Student: The target is the HTH-type transcriptional repressor YtrA from Bacillota: MKELWFDIDQRSSIPIYQQLVDKIKEAVARGILSTGEKLPSVRELAARIAINPNTIAKAYQELEREGVIETLRGRGTFVALWKSRVNEEAKRRVIREMTEKMLVEAFYLGLPREELLEIIEETVREWYRERGGD

The starting nanobody, numbered sequentially rather than by an antibody scheme, is: QVQLQESGGGLVQAGGSLRLSCAVSGSSVSNYWMDWYRQAPGKQRELVASLFSEGMTSYADSVKGRFTITRDNAKNTVYLQMNSLKPEDTAVYYCHAVDKDSDDDDNPEHYWGQGTQVTVSS

The two are predicted to dock like this:
Amino acid sequence: MKELWFDIDQRSSIPIYQQLVDKIKEAVARGILSTGEKLPSVRELAARIAINPNTIAKAYQELEREGVIETLRGRGTFVALWKSRVNEEAKRRVIREMTEKMLVEAFYLGLPREELLEIIEETVREWYRERGGD
Amino acid sequence: QVQLQESGGGLVQAGGSLRLSCAVSGSSVSNYWMDWYRQAPGKQRELVASLFSEGMTSYADSVKGRFTITRDNAKNTVYLQMNSLKPEDTAVYYCHAVDKDSDDDDNPEHYWGQGTQVTVSS
């Protein structure tokens, strides 16, 4: 039912490695990939989604830099235990920047303020319900 | 030793549907990354669908939106639901498993079923 898959859009202006990073982060955030779960190797994933292994390696490097995954020599690549190392002010700045991008898009779609707020509230409520709690 | 047995193939008219099954024995299906491949006459075997985890799947462009791979852990079985079938989907379909816990990332253990024939008439 809920389906989050590697639908890489090669026609998108978003680089393929960034699409991979975003999709894996979403899978972890939604609980589709659990902490400690083993991911396919770069070679195995490349074979399955028909993407250059170097692009997969770049995505894995970025995910590891962000602390989303970790590689254990001789054992493979795993979903890391999440720990935020960003102070409260930096967290708010990151979220504010993303919100501003959404607001620009909402302007061009012609969404009234109240309709936008309804969409946001509903989306947030559904997200936290899926994770087992508001 | 894990063994894979496909079933559910057959003859179907274009636009029809079939559901293939891959029964896994000798080990739990959850220990593997599971795939479906197909091979049409005179062509190389091609990857059709992959299942990495619940909700994380991949599909060949030629079947995206028409085929769905799923897993039933209680029955130790993987399925390929094939809708809106076309004559070009005619092939032998193979179930394939890659051991998640292989000690050798460069040479993981791969397992194949014997295949099931799907024929789509125009």

Tutor: All structures and binding outcomes here are computed, not measured.

Student: The first candidate changes binder Asp35 to Glu in CDR1 and Asp106 to Phe in CDR3. Asp35 forms a salt bridge with target Arg48, and Asp106's backbone hydrogen-bonds to target Arg43. Is predicted binding increased, decreased, or unchanged?

Tutor: Greatly decreased, with no reliable pose. The longer glutamate may misplace the salt bridge, but either mutation could be responsible.

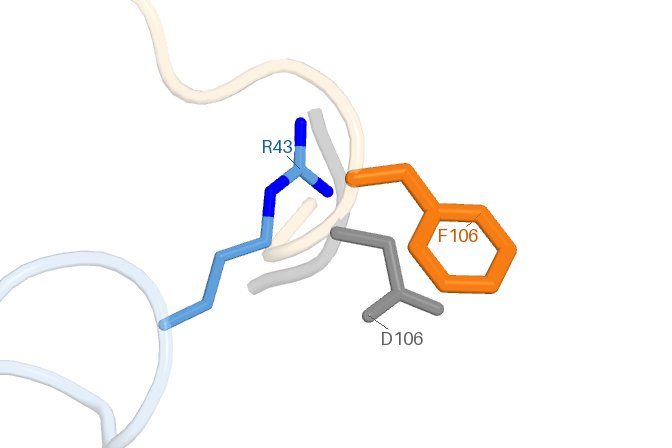
Asp106 to Phe on the starting pose near target Arg43, with the old side chain gray, the new one orange and target residues blue. Here and below, any dashes link polar atoms that lie close in one sampled model; some don't hold up in repeat predictions, and the text doesn't count them.

Student: In CDR2, Met56 rests against target Phe6 and Leu33, while Ser102 in CDR3 has no stable contact. Which direction does predicted binding move with Met56 to Leu and Ser102 to Asp?

Tutor: Upward, making this candidate the incumbent. Leu56 keeps those contacts and adds target Leu4. Binder Ser53 gains hydrogen bonds to target Ile32 and Glu37, and binder Thr57 a backbone bond to Leu4. Asp102 finds no lasting partner, so branched leucine fitting the hydrophobic patch is the likelier cause, though it isn't tested alone.

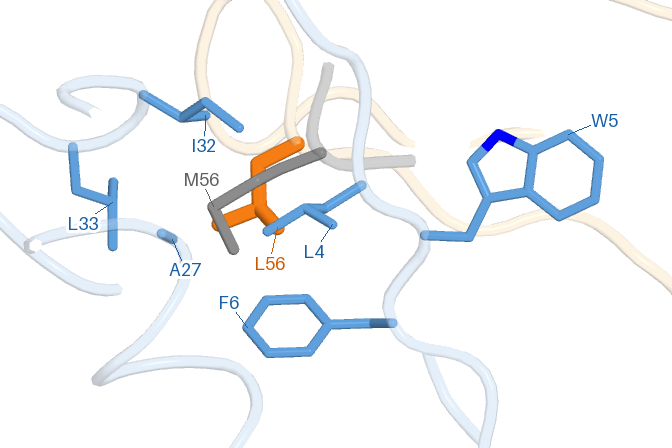
Met56 to Leu beside target Leu4, Phe6 and Leu33.

Student: Ser53 now bonds to target Glu37 and Ile32's backbone, while Asp103 in CDR3 hydrogen-bonds with target Ser41 and touches Glu44. Is the variant with Ser53 to Arg and Asp103 to Gln a stronger binder?

Tutor: No, it's predicted to be far weaker, with no dependable placement. Arginine may crowd serine's space, and glutamine may upset the Ser41 bonds.

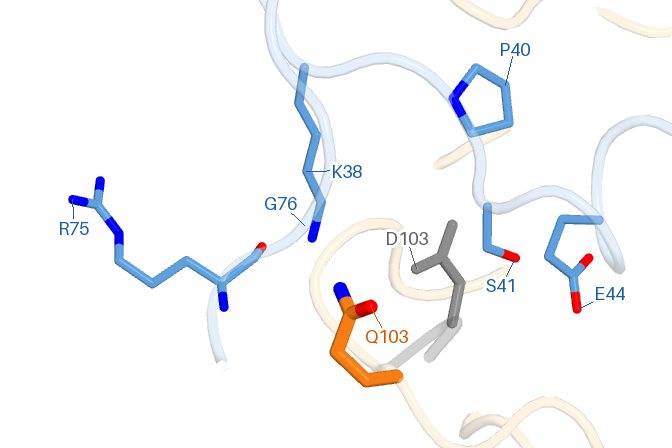
Asp103 to Gln on the incumbent's pose, near target Ser41 and Glu44.

Student: Asp35 pairs with target Arg48, and Leu56 contacts target Leu4, Phe6 and Leu33. Should Asp35 to Ile with Leu56 to Val bind worse than the incumbent?

Tutor: Yes, far worse in the prediction, and the pose is uncertain. Isoleucine cannot form the salt bridge, and valine may fall short of the patch. Either could matter.

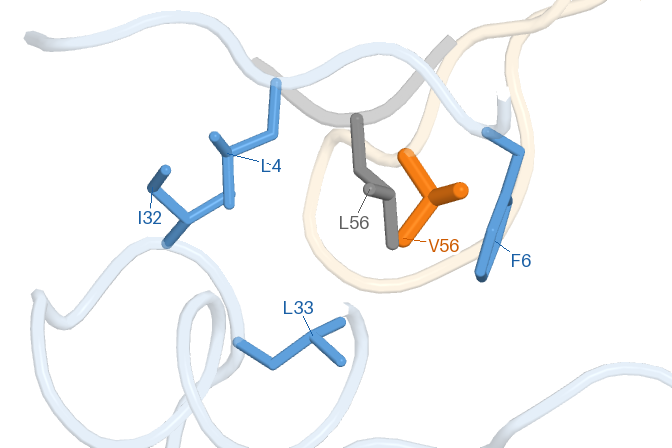
Leu56 to Val on the incumbent's pose, near target Leu4, Phe6 and Leu33.

Student: In CDR3, Asp105's backbone hydrogen-bonds to target Arg43. How would you classify the effect of Asp105 to Glu?

Tutor: Predicted binding is decreased. Glu105 lies against target Ser41 instead, and binder Asp103 loses its hydrogen bonds there. The charge is the same, so the extra length probably disturbs the loop.

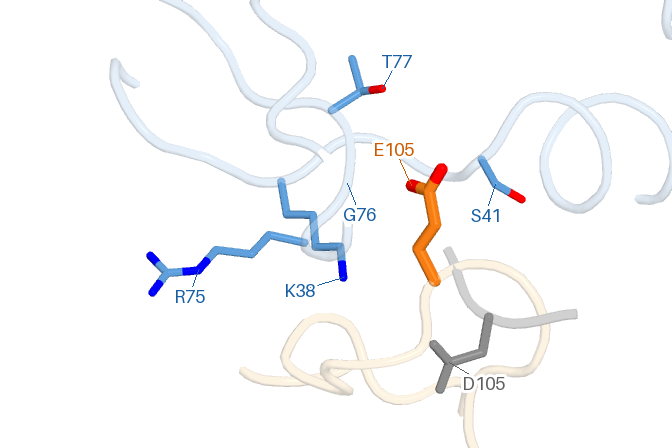
Asp105 to Glu near target Lys38 and Ser41, with the old binder overlaid on the new pose.

Student: Trp33 in CDR1 covers target Lys38, Leu39 and Pro40, and Leu56 sits on the target's hydrophobic patch. Which way does binding move with Trp33 to Phe and Leu56 to Met?

Tutor: Sharply downward in the prediction, leaving no trustworthy pose. A smaller ring and the return to methionine may loosen both sites at once.

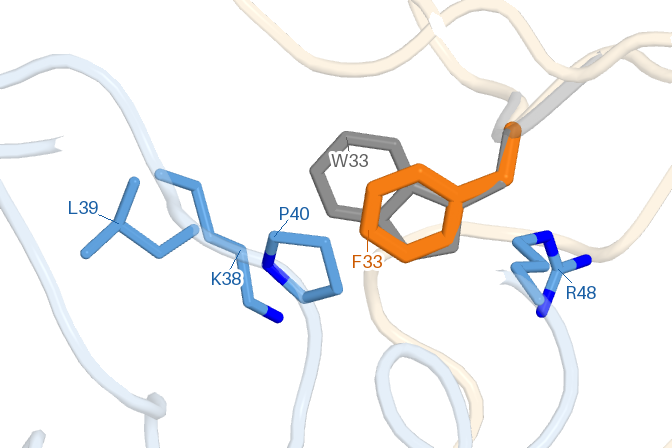
Trp33 to Phe on the incumbent's pose, near target Lys38, Leu39 and Pro40.

Student: Does Asp103 to Tyr alone, replacing the partner of target Ser41 and Glu44, give a stronger binder?

Tutor: No, a much weaker one is predicted, with no clear docking position. A bulky ring probably cannot reproduce aspartate's close hydrogen bonding with Ser41.

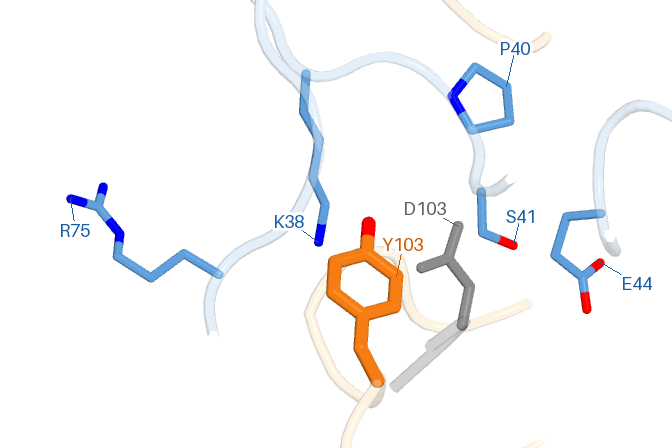
Asp103 to Tyr on the incumbent's pose, near target Ser41 and Glu44.

Student: In CDR2, Ser58 grazes target Phe6, Arg48 and Ile49, while Tyr59 hydrogen-bonds to target Glu3 and leans on Trp5. Should Ser58 to Tyr with Tyr59 to Leu bind worse than the incumbent?

Tutor: Yes, it's expected to bind far worse, and no convincing pose emerges. Tyrosine may be too large at 58, while leucine at 59 lacks both the hydroxyl and the aromatic ring.

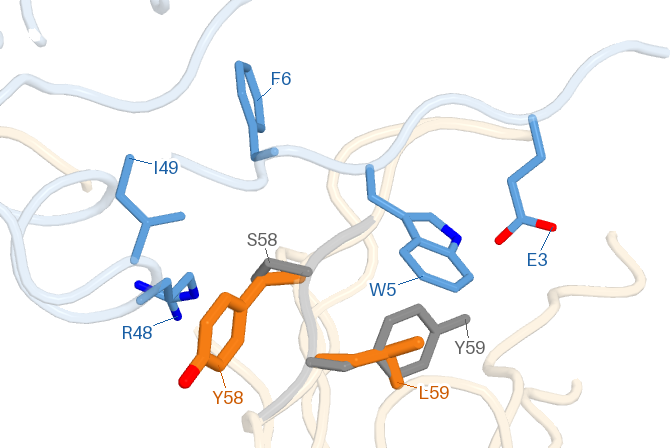
Ser58 to Tyr and Tyr59 to Leu on the incumbent's pose, near target Glu3, Trp5 and Phe6.

Student: Ser53 bonds to target Ile32 and Glu37, and Leu56 meets target Leu4, Phe6 and Leu33. With Ser53 to His and Leu56 to Ile, is predicted binding increased, decreased, or unchanged?

Tutor: Greatly decreased, with the placement in doubt. Histidine may be too bulky, and isoleucine branches nearer the backbone than leucine, which may spoil the fit. Their effects can't be separated.

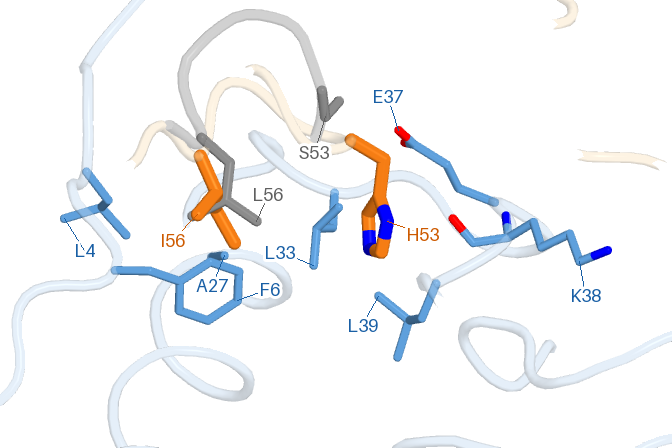
Ser53 to His and Leu56 to Ile on the incumbent's pose, near target Phe6, Leu33 and Glu37.

Student: Gly55 in CDR2 shares a backbone hydrogen bond with target Leu4. Which direction does predicted binding move with Gly55 to Leu?

Tutor: Upward, and this becomes the incumbent. Leu55 keeps that bond and reaches target Met1, Glu3 and Ile32. Binder Thr57 and Tyr59 settle against Glu3, and Ser58 against target Phe6, although Ser53 loses its bond to target Glu37. The added side chain probably buries surface that glycine leaves open.

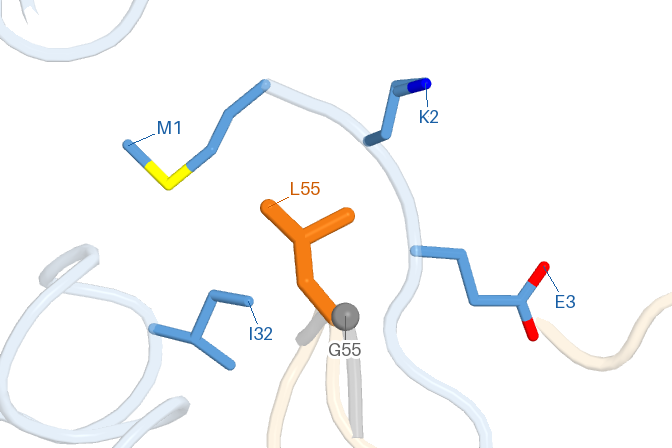
Gly55 to Leu beside target Met1, Glu3 and Ile32.

Student: Trp33 still covers target Lys38, Leu39 and Pro40. Is the candidate with only Trp33 to Phe a stronger binder?

Tutor: No, it's predicted to be weaker. Phe33 keeps Leu39 and Pro40 but misses Lys38. Binder Phe52 also loses target Ile49, and Ser58 loses target Phe6. Tryptophan's broader ring seems to help seat the neighbouring loop too.

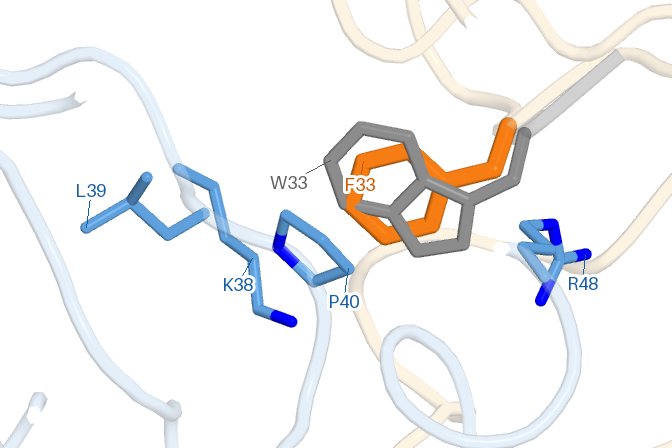
Trp33 to Phe beside target Lys38, Leu39 and Pro40.

Student: Thr57 hydrogen-bonds to target Glu3 and pairs with the backbone of Leu4 and Phe6, while Asp103 holds target Ser41 and Glu44. Should Thr57 to Gly with Asp103 to Thr bind worse than the incumbent?

Tutor: Yes, far worse as modelled. Gly57 keeps only the Phe6 bond, and Thr103 has no stable contact. Binder Leu55 and Tyr59 lose Glu3. Binder Trp33 gains a hydrogen bond to target Glu44, but binder Asp105 comes near that same negative charge. Both CDR2 and CDR3 probably loosen.

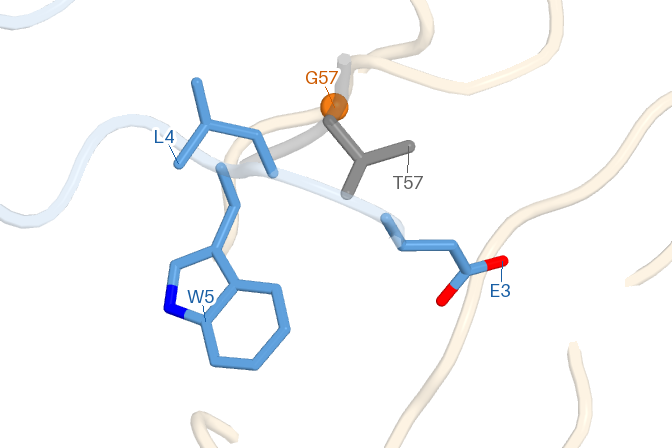
Thr57 to Gly beside target Glu3, Leu4 and Trp5.

Student: How would you classify Thr57 to Tyr alone, changing that same partner of target Glu3, Leu4 and Phe6?

Tutor: Predicted binding is greatly decreased. Tyr57 touches Glu3 and bonds to target Lys2's backbone, but its pairing with Leu4 and Phe6 is gone. Binder Tyr59 loses Glu3, and framework Lys64 loses target Trp5. The large ring likely pushes the paired backbones apart.

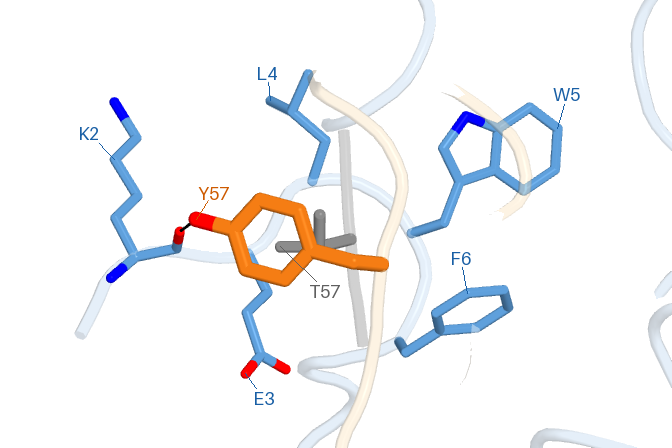
Thr57 to Tyr beside target Lys2, Glu3, Leu4 and Phe6.

Student: Phe52 in CDR2 nestles among target Phe6, Pro40, Leu45, Arg48 and Ile49. Where does predicted binding go with Phe52 to His?

Tutor: Steeply downward, without a credible pose. This largely hydrophobic pocket probably suits a smaller, polar ring poorly.

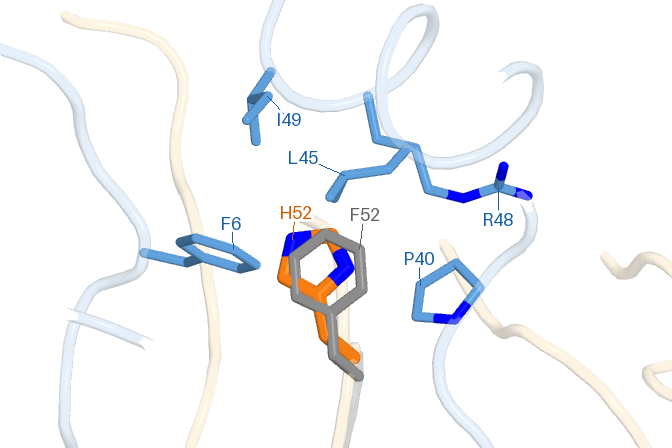
Phe52 to His on the incumbent's pose, among target Phe6, Pro40, Leu45 and Ile49.

Student: Leu56 contacts target Leu4, Phe6 and Leu33, and Ser58 also meets Phe6. Does Leu56 to Asp with Ser58 to Asp make a stronger binder?

Tutor: No, it's modelled as far weaker, and its position is unresolved. Burying negative charges against hydrophobic side chains likely costs too much lost hydration.

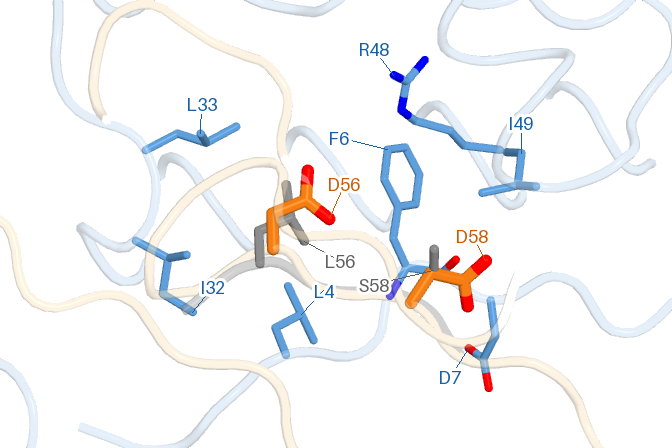
Leu56 to Asp and Ser58 to Asp on the incumbent's pose, near target Leu4, Phe6 and Leu33.

Student: Ser50 in CDR2 lies against target Arg48. Should Ser50 to Lys bind worse than the incumbent?

Tutor: Yes, far worse by prediction, with no reliable pose. A long, positive lysine probably both crowds and repels Arg48.

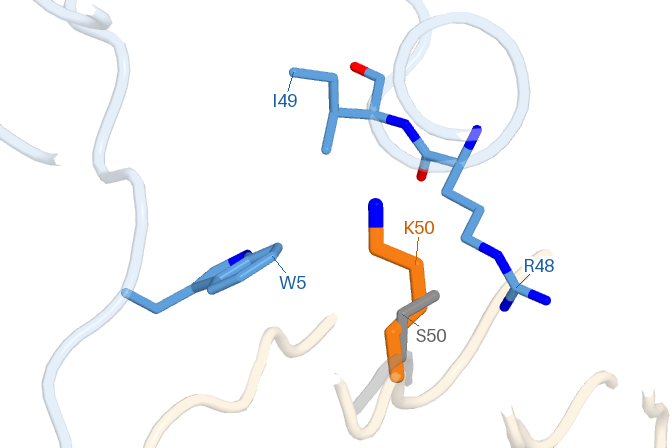
Ser50 to Lys near target Trp5, Arg48 and Ile49.

Student: Which design comes out best overall?

Tutor: The one carrying Gly55 to Leu, Met56 to Leu and Ser102 to Asp. It is predicted to bind far better than the start, with moderate confidence in its interface. Its sequence is: QVQLQESGGGLVQAGGSLRLSCAVSGSSVSNYWMDWYRQAPGKQRELVASLFSELLTSYADSVKGRFTITRDNAKNTVYLQMNSLKPEDTAVYYCHAVDKDDDDDDNPEHYWGQGTQVTVSS

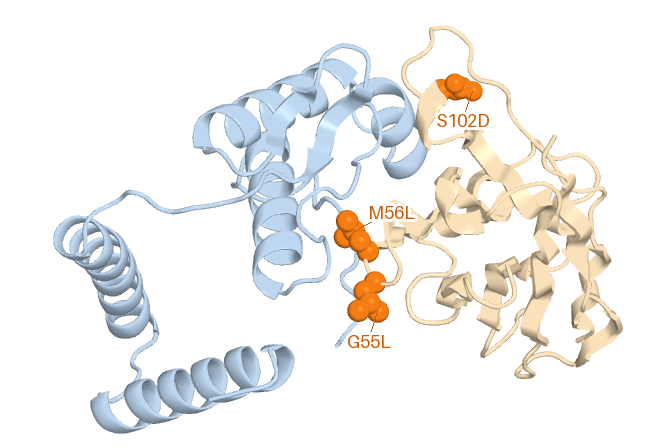
The final complex, with the target pale blue, the binder pale orange and the mutated side chains as orange spheres.

Student: So what does this target want from a binder?

Tutor: The predictions favor a CDR2 that pairs its backbone with target Leu4 and Phe6 and covers the nearby hydrophobic surface. That means phenylalanine at binder position 52, leucines at 55 and 56, and a compact threonine at 57. They also favor the broad Trp33 ring over target Lys38 to Pro40, and short aspartates at binder 103 and 105 by target Ser41 and Arg43.

Beside target Arg48, they favor a small Ser50 and probably Asp35's salt bridge. The case for binder Asp35, Ser53, Ser58 and Tyr59 is less certain, since they change only alongside other mutations. The predictions argue against polar or charged groups on the hydrophobic patch, positive charge beside Arg48, and bulky rings where close hydrogen bonds hold the chains together.